Client: The target is an HTH domain-containing protein, or one domain of it: MNKRSSYEIKEKILMLVKEKPMTYAQLERKINTGYRTIKANCEELEKLGHLEVKRVDEHPDNGQPSYFISLSEEERKRKKGKS

The starting minibinder is: QEITIEELLETIESVEISVEGYEKALKYFDSEEAEKIIYSVSPKARKLYSDFLDFLFYDDGEKPEELKKLEKSGAGKKFFKDLSKLAKILKENQ

Backbone model:
Amino acid sequence: MNKRSSYEIKEKILMLVKEKPMTYAQLERKINTGYRTIKANCEELEKLGHLEVKRVDEHPDNGQPSYFISLSEEERKRKKGKS
Amino acid sequence: QEITIEELLETIESVEISVEGYEKALKYFDSEEAEKIIYSVSPKARKLYSDFLDFLFYDDGEKPEELKKLEKSGAGKKFFKDLSKLAKILKENQ
Repeated sequence: MNKRSSYEIKEKILMLVKEKPMTYAQLERKINTGYRTIKANCEELEKLGHLEVKRVDEHPDNGQPSYFISLSEEERKRKKGKS
Repeated sequence: QEITIEELLETIESVEISVEGYEKALKYFDSEEAEKIIYSVSPKARKLYSDFLDFLFYDDGEKPEELKKLEKSGAGKKFFKDLSKLAKILKENQ
């Protein structure tokens, strides 16, 4: 409860992007841990096959280029078994 | 390395001018010390900081050319405007 583990942070990332794709900044603000920590954990989850990182040249909200993080196709398939 | 509000303001001015300024800004803003300063100021500063990092860490493989294009575009103008807002917030909290 008094400290955050990499596991806890990864669980929150997966929970948030399950609802919709998000940028690193959006995830950082909702989880309140730090930009570098969010980015590093997302990169680990992508290497493990749980996340997909997609380049978007023009963010729909602010018009700037961003990376969007979403569940991988394989992880989305597991979603039916967990609902 | 200790980062002051004066150094952050100087870095922002450099970003508005050149690709070199952008790389200097990345060094200063992507640090534990800058994060501590900005997080202690306000939720608005935190939002501007994290949105700035989204842009700084967007890797297109041709960052200097992309910066030149963005300086002339609406998205690039917004980026520099947001940096000016961040500088104002930091200055007001000196």

Where do they meet?

Consultant: Mainly the binder's fourth helix lies against target residues T23, A25, E28, R29 and Y35, reaching toward R55 and P65 to Y67. The binder's third helix approaches target E28 and R36. All structures and outcomes here are computed, with the interface assessed in models rather than measured.

Client: Take Y39K with R46K. Binder Y39 hydrogen-bonds to target E28, while R46 forms a salt bridge with it and touches target N32.

Consultant: The pair is predicted to be harmful, and no reliable pose emerges. Both lysines could pair with an acid, so charge alone probably isn't enough here.

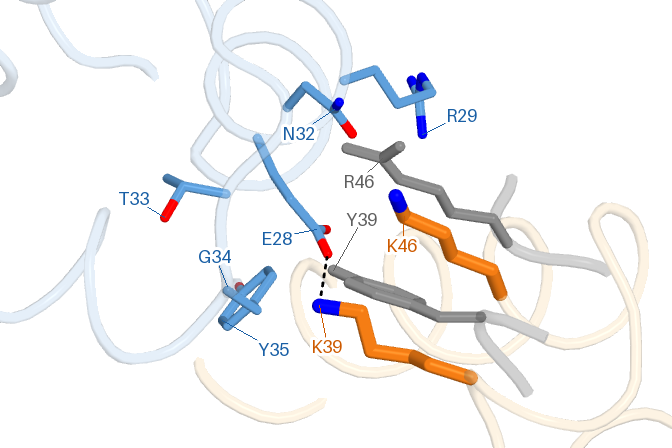
R46K and Y39K near target E28 and N32, with old side chains gray, new ones orange and target residues blue. The close-ups each come from a single predicted structure, whose polar contacts are dashed; the text follows the consensus of the predictions, so the two can differ.

Client: What about E35P, D54P and K78R? E35 pairs with target R36, D54 hydrogen-bonds to target T23, Y35 and the A25 backbone, and K78 touches target N62.

Consultant: A large predicted loss, with the binder's placement uncertain. Two prolines probably disrupt the contacting helices.

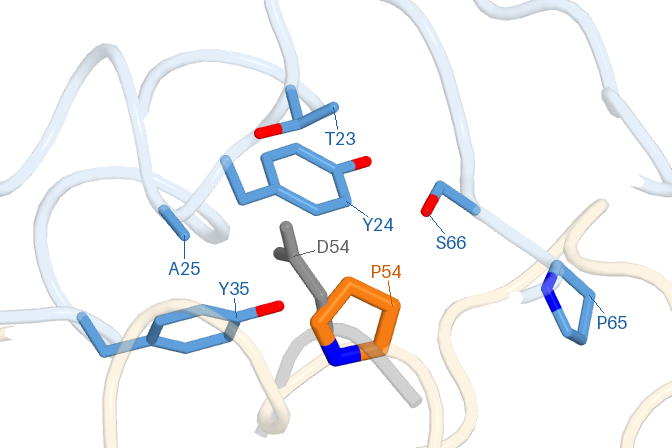
D54P overlaid on the incumbent's pose, near target T23, A25 and Y35.

Client: And S31R, D54N and D59M? Besides D54's network, S31 grazes target R36 and D59's backbone bonds to target Y67.

Consultant: This variant is predicted to bind far worse and has no dependable pose. Asparagine keeps aspartate's shape but trades an acceptor for a donor, which may spoil the network; the other changes could also contribute.

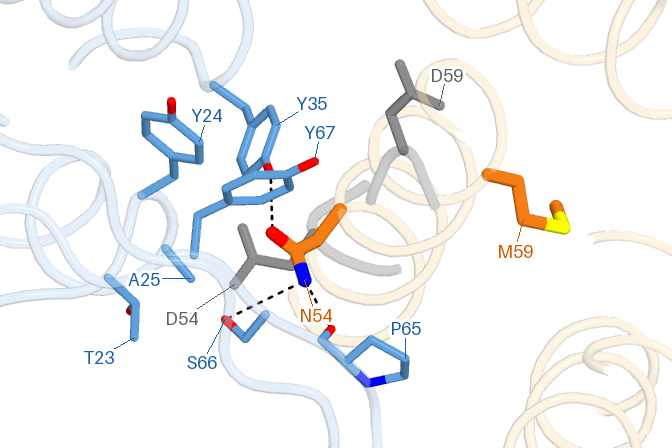
D54N and D59M near target T23, Y35 and Y67.

Client: F55Y with F57L? F55 rests on target P65, and F57 on target Y35 and K39.

Consultant: They are predicted to be very damaging, leaving the docking unresolved. Leucine may cover target Y35 less well than a ring, or the added hydroxyl may fit poorly.

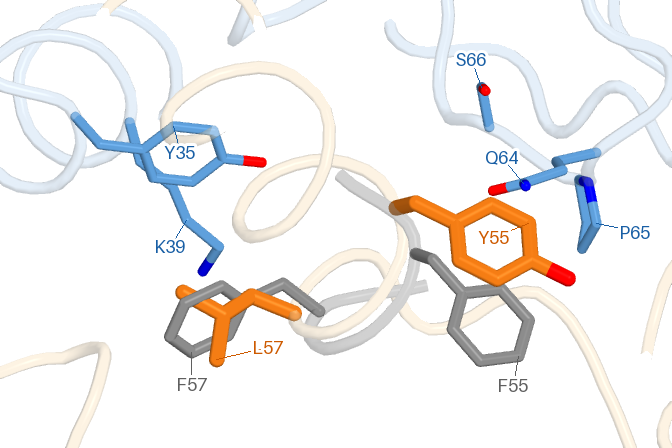
F57L and F55Y overlaid on the incumbent's pose, near target Y35, K39 and P65.

Client: Suppose those rings and the bonding aspartate change together: D54E, F55M and F57W.

Consultant: The predicted loss is large, with no convincing arrangement. Glutamate keeps the charge but may overreach its partners, and tryptophan may crowd the site.

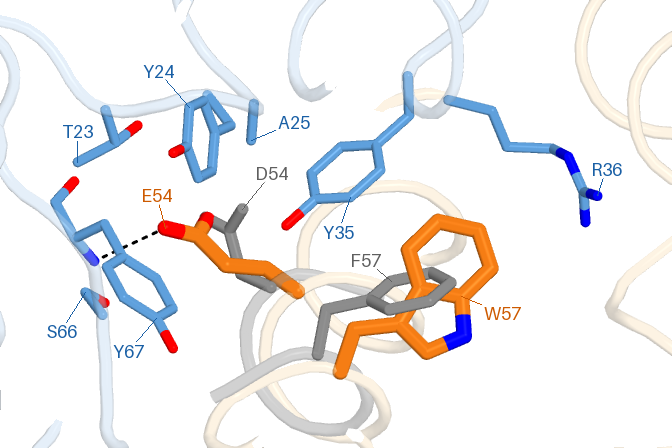
D54E and F57W near target T23, A25 and Y35.

Client: S50V with D54M? S50 sits against target A25 and hydrogen-bonds to target R29, a helical turn from D54's network.

Consultant: The variant is predicted to bind much worse, without a trustworthy pose. Methionine cannot reproduce aspartate's hydrogen bonds, and branched valine may be too bulky.

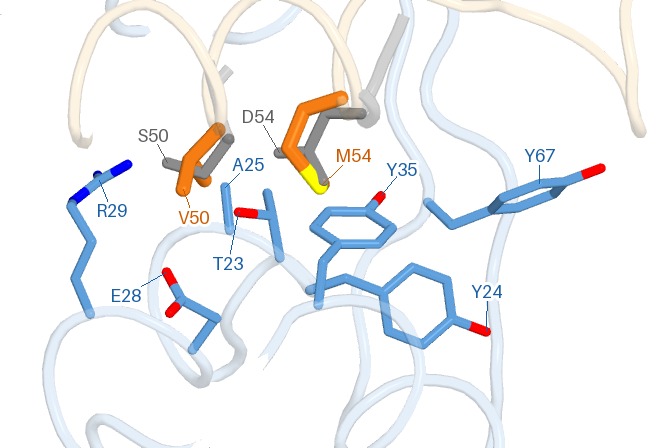
D54M and S50V overlaid on the incumbent's pose, near target T23, A25 and R29.

Client: S31E, L53F and Y58K? S31 skims target R36, L53 contacts target Y35, and Y58 bonds to target R55 and D57 while lying along P65 to Y67.

Consultant: These are predicted to be very harmful, and the complex is poorly defined. Lysine plausibly fails to replace the broad ring and brings positive charge near target R55.

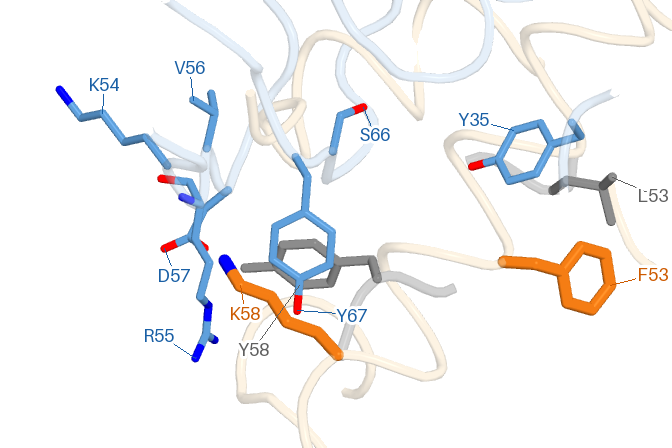
Y58K and L53F overlaid on the incumbent's pose, near target Y35, R55 and D57.

Client: D59A with L70Q? D59 has that backbone bond to target Y67, and L70 brushes target P65.

Consultant: A predicted gain, so this becomes the incumbent. A59 has no lasting contact, and Q70 only grazes target D57 and P65. Binder Y39 and R46 gain bonds to the target backbone, F57 replaces Y58 against target Y67, and L53 loses its bond to target Y35. The benefit may come from this resettling.

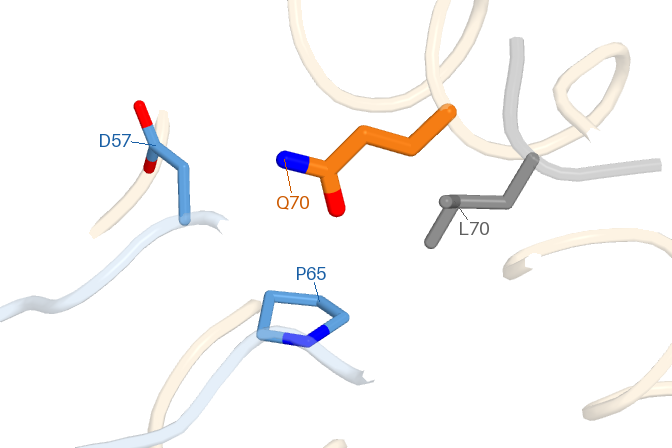
L70Q near target D57 and P65.

Client: From there, E35I, R46Y and S50D? E35 leans on target R36, R46 holds target E28 and T33, and S50 touches target A25, R29 and Y35.

Consultant: They are predicted to be severely damaging, with no clear pose. Aspartate may be hard to bury against target A25, and tyrosine cannot form the salt bridge.

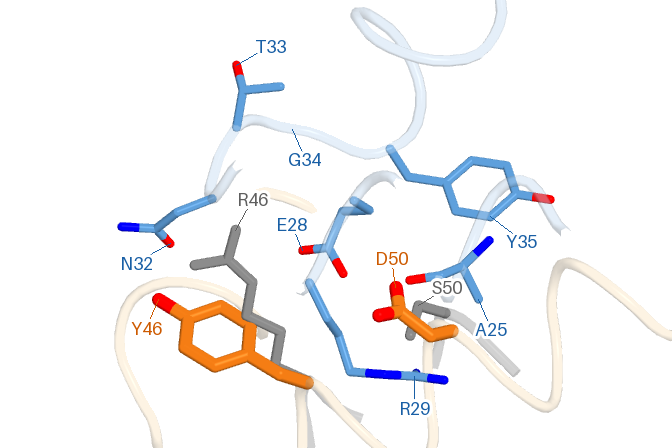
S50D and R46Y overlaid on the incumbent's pose, near target A25, E28 and R29.

Client: E32R, L53I and F55G? The old residues graze target R36, pack against target Y35 and cover target P65, respectively.

Consultant: Binding is predicted to be far worse, and placement is uncertain. Glycine removes the ring and, like isoleucine, may weaken the central helix.

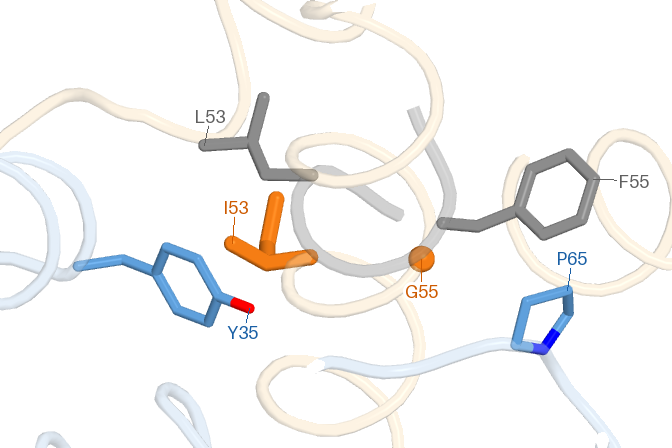
L53I and F55G near target Y35 and P65.

Client: E32K, E35M and K47Q? Both glutamates lie by target R36, and K47 presses on the like-charged target R29.

Consultant: The set is predicted to be harmful. The new residues keep similar contacts, and binder D51 gains a bond to target Q64, but D30 and G61 lose backbone bonds to target R36 and R55. Removing two acids near target R36 may outweigh any relief at R29.

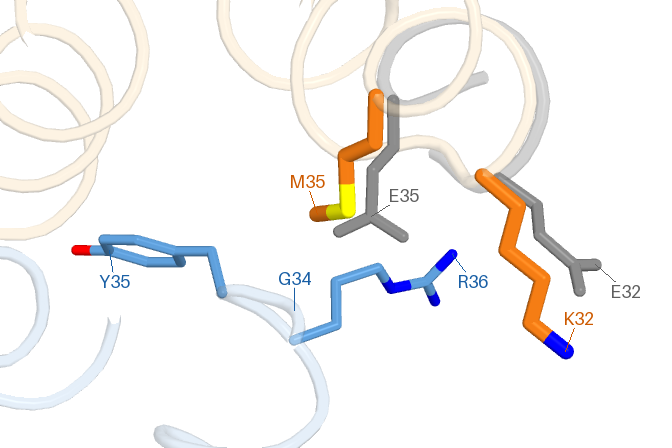
E35M and E32K near target R36.

Client: R46K with S50A? R46 pairs with target E28, and S50 bonds to target R29.

Consultant: Together they are predicted to be harmless, but bring no gain, so the incumbent stays. K46 keeps the salt bridge and bonds to target N32 instead of T33. A50 gives up the hydrogen bond but still fits against target A25 and Y35, suggesting smallness matters more than the hydroxyl. This also casts suspicion on Y39K in the first variant.

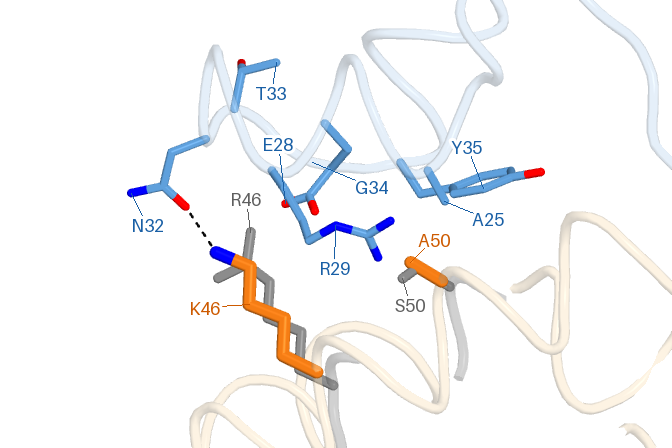
S50A and R46K near target A25, E28 and N32.

Client: Y39F, L53E and Q70D? Y39 bonds to target E28 and Y35, L53 packs against that Y35, and Q70 skims target D57.

Consultant: A heavy predicted loss, with no credible pose. Phenylalanine lacks the bonding hydroxyl, and the new acids may suit neither target Y35's ring nor target D57's charge.

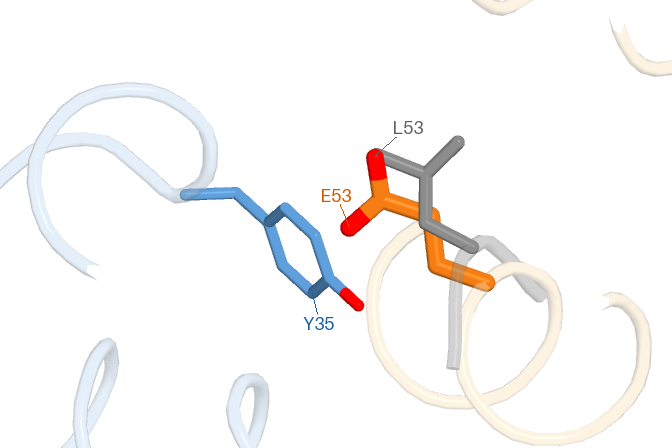
L53E overlaid on the incumbent's pose, beside target Y35.

Client: S50A with L53P, where both old residues touch target Y35?

Consultant: This is predicted to be very harmful, and the docking is unresolved. Since S50A was tolerated alongside R46K, the mid-helix proline is the likely cause.

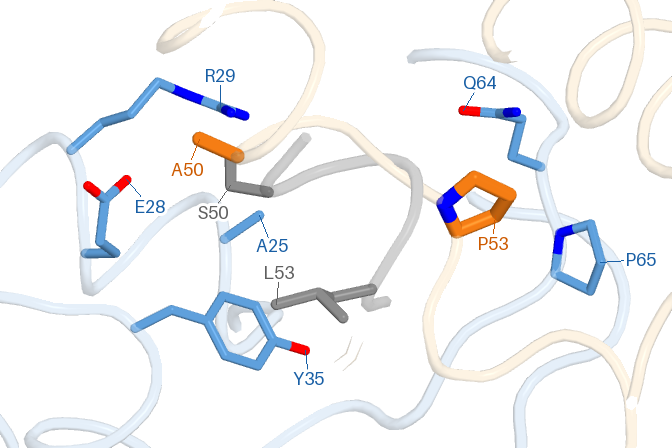
S50A and L53P overlaid on the incumbent's pose, near target A25 and Y35.

Client: E32L with R46I? E32 lightly meets target R36, while R46 engages target E28 and T33.

Consultant: The pair is predicted to bind far worse, without a settled pose. Isoleucine offers this polar patch no hydrogen bonds, which arginine and lysine can supply, though E32L may share the blame.

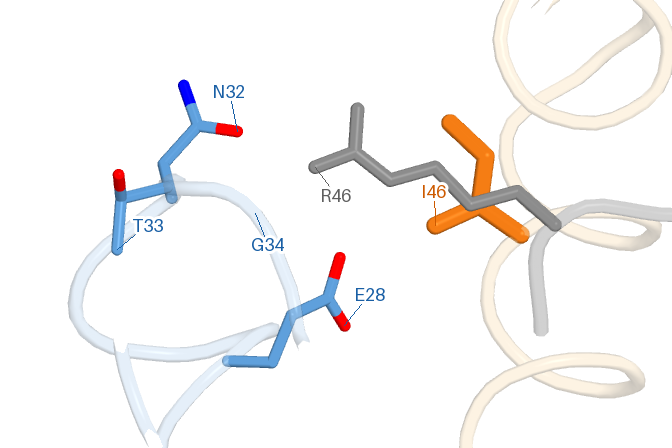
R46I overlaid on the incumbent's pose, near target E28 and T33.

Client: K47N, S50A and L53M? K47 and S50 contact target R29, and L53 rests on target Y35.

Consultant: They are predicted to be advantageous and carry forward. N47 touches target R29 without repulsion, A50 packs on target A25, and M53 keeps target Y35 contact while restoring the backbone bond. Binder Y39 and Y49 add packing on target E28 and Y35, although R46 loses its salt bridge and T33 bond. Charge relief and better packing are both plausible explanations.

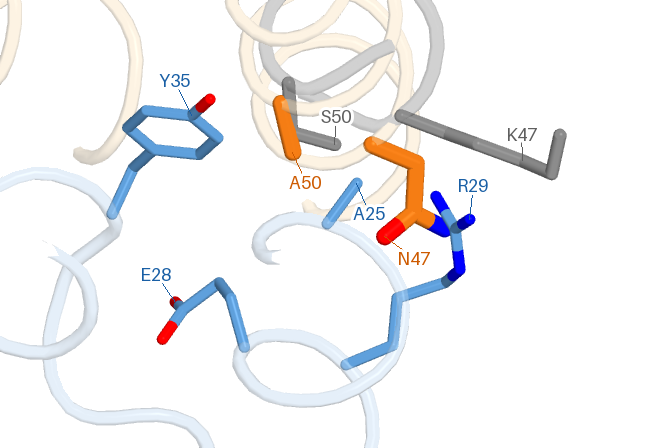
S50A and K47N near target A25 and R29.

Client: E32D, F55P and A75Q? E32 brushes target R36, and the other two rest on target P65.

Consultant: A predicted loss. D32 forms a salt bridge with target R36, Q75 bonds to the target backbone at D57 and G63, and P55 still touches target P65. Helix strain from proline may outweigh the added bonds.

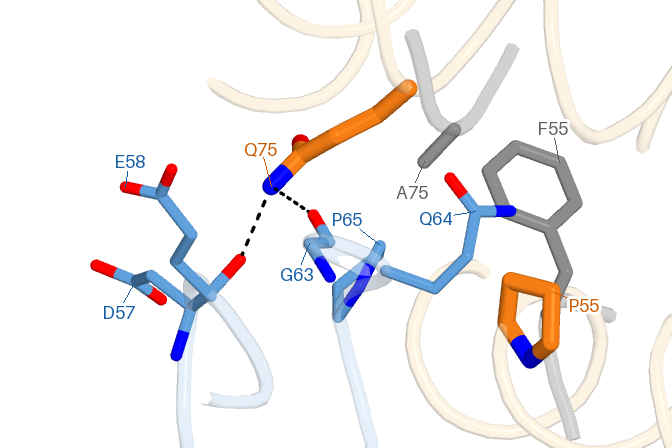
A75Q and F55P near target D57, G63 and P65.

Client: L9I, E10K and I17L? None of those residues steadily touches the target.

Consultant: They are predicted to be helpful, giving a new incumbent. The replacements make no steady contact either, so contacts don't explain it; an effect on the binder's fold is possible.

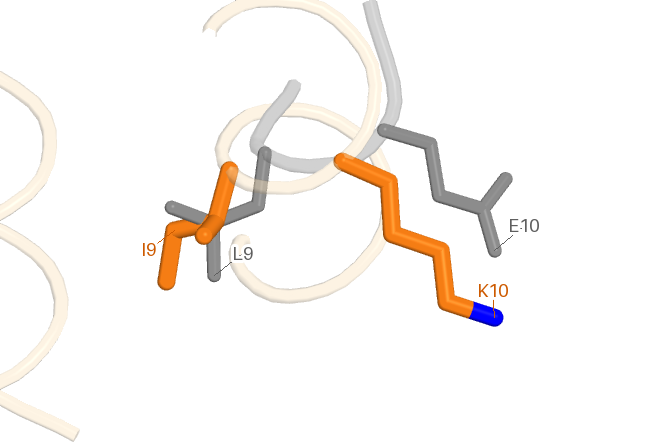
L9I and E10K, with no target residue close enough to draw.

Client: S31T, N47K and A50D? S31 grazes target R36, N47 meets target R29, and A50 fits against target A25 and Y35.

Consultant: The predicted loss is large. T31 and K47 lack steady contacts, D50 only skims target A25 and R29, and binder Y49 leaves target Y35. Earlier incumbents accommodated K47, so aspartate in this tight spot is the stronger suspect.

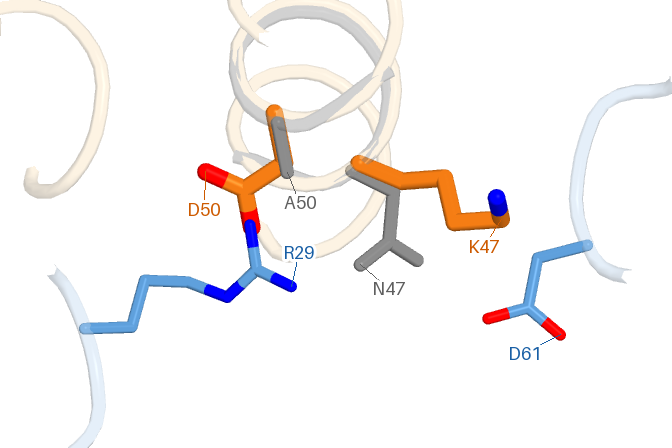
A50D and N47K near target R29 and D61, with the old binder overlaid on the new pose.

Client: Which design comes out best?

Consultant: The one carrying L9I, E10K, I17L, K47N, S50A, L53M, D59A and L70Q. It is predicted to bind far better than the start, with a confidently modelled interface: QEITIEELIKTIESVELSVEGYEKALKYFDSEEAEKIIYSVSPKARNLYADFMDFLFYADGEKPEELKKQEKSGAGKKFFKDLSKLAKILKENQ

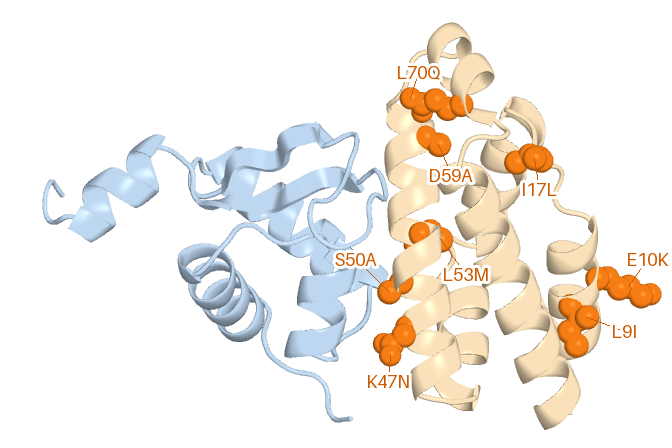
The final complex, with the target pale blue, the binder pale orange and changed side chains as orange spheres.

Client: So what does this target want?

Consultant: The predictions favor an intact fourth helix with D54 bonding to target T23, A25 and Y35. Around target Y35 they favor binder Y49, M53 and F57, plus a small, uncharged residue at 50. Binder Y58 covers target R55, D57 and P65, and Y39 bonds to target E28. Position 46 suits arginine or lysine, and 47 a neutral asparagine. Binder acids D30, D51 and E62 meet target R36, R29 and R55.

The predictions disfavor proline or glycine in the contacting helices, aspartate at 50, and replacing D54 or the rings at 39, 55, 57 and 58. Because the changes came in groups, these single-position preferences remain inferences.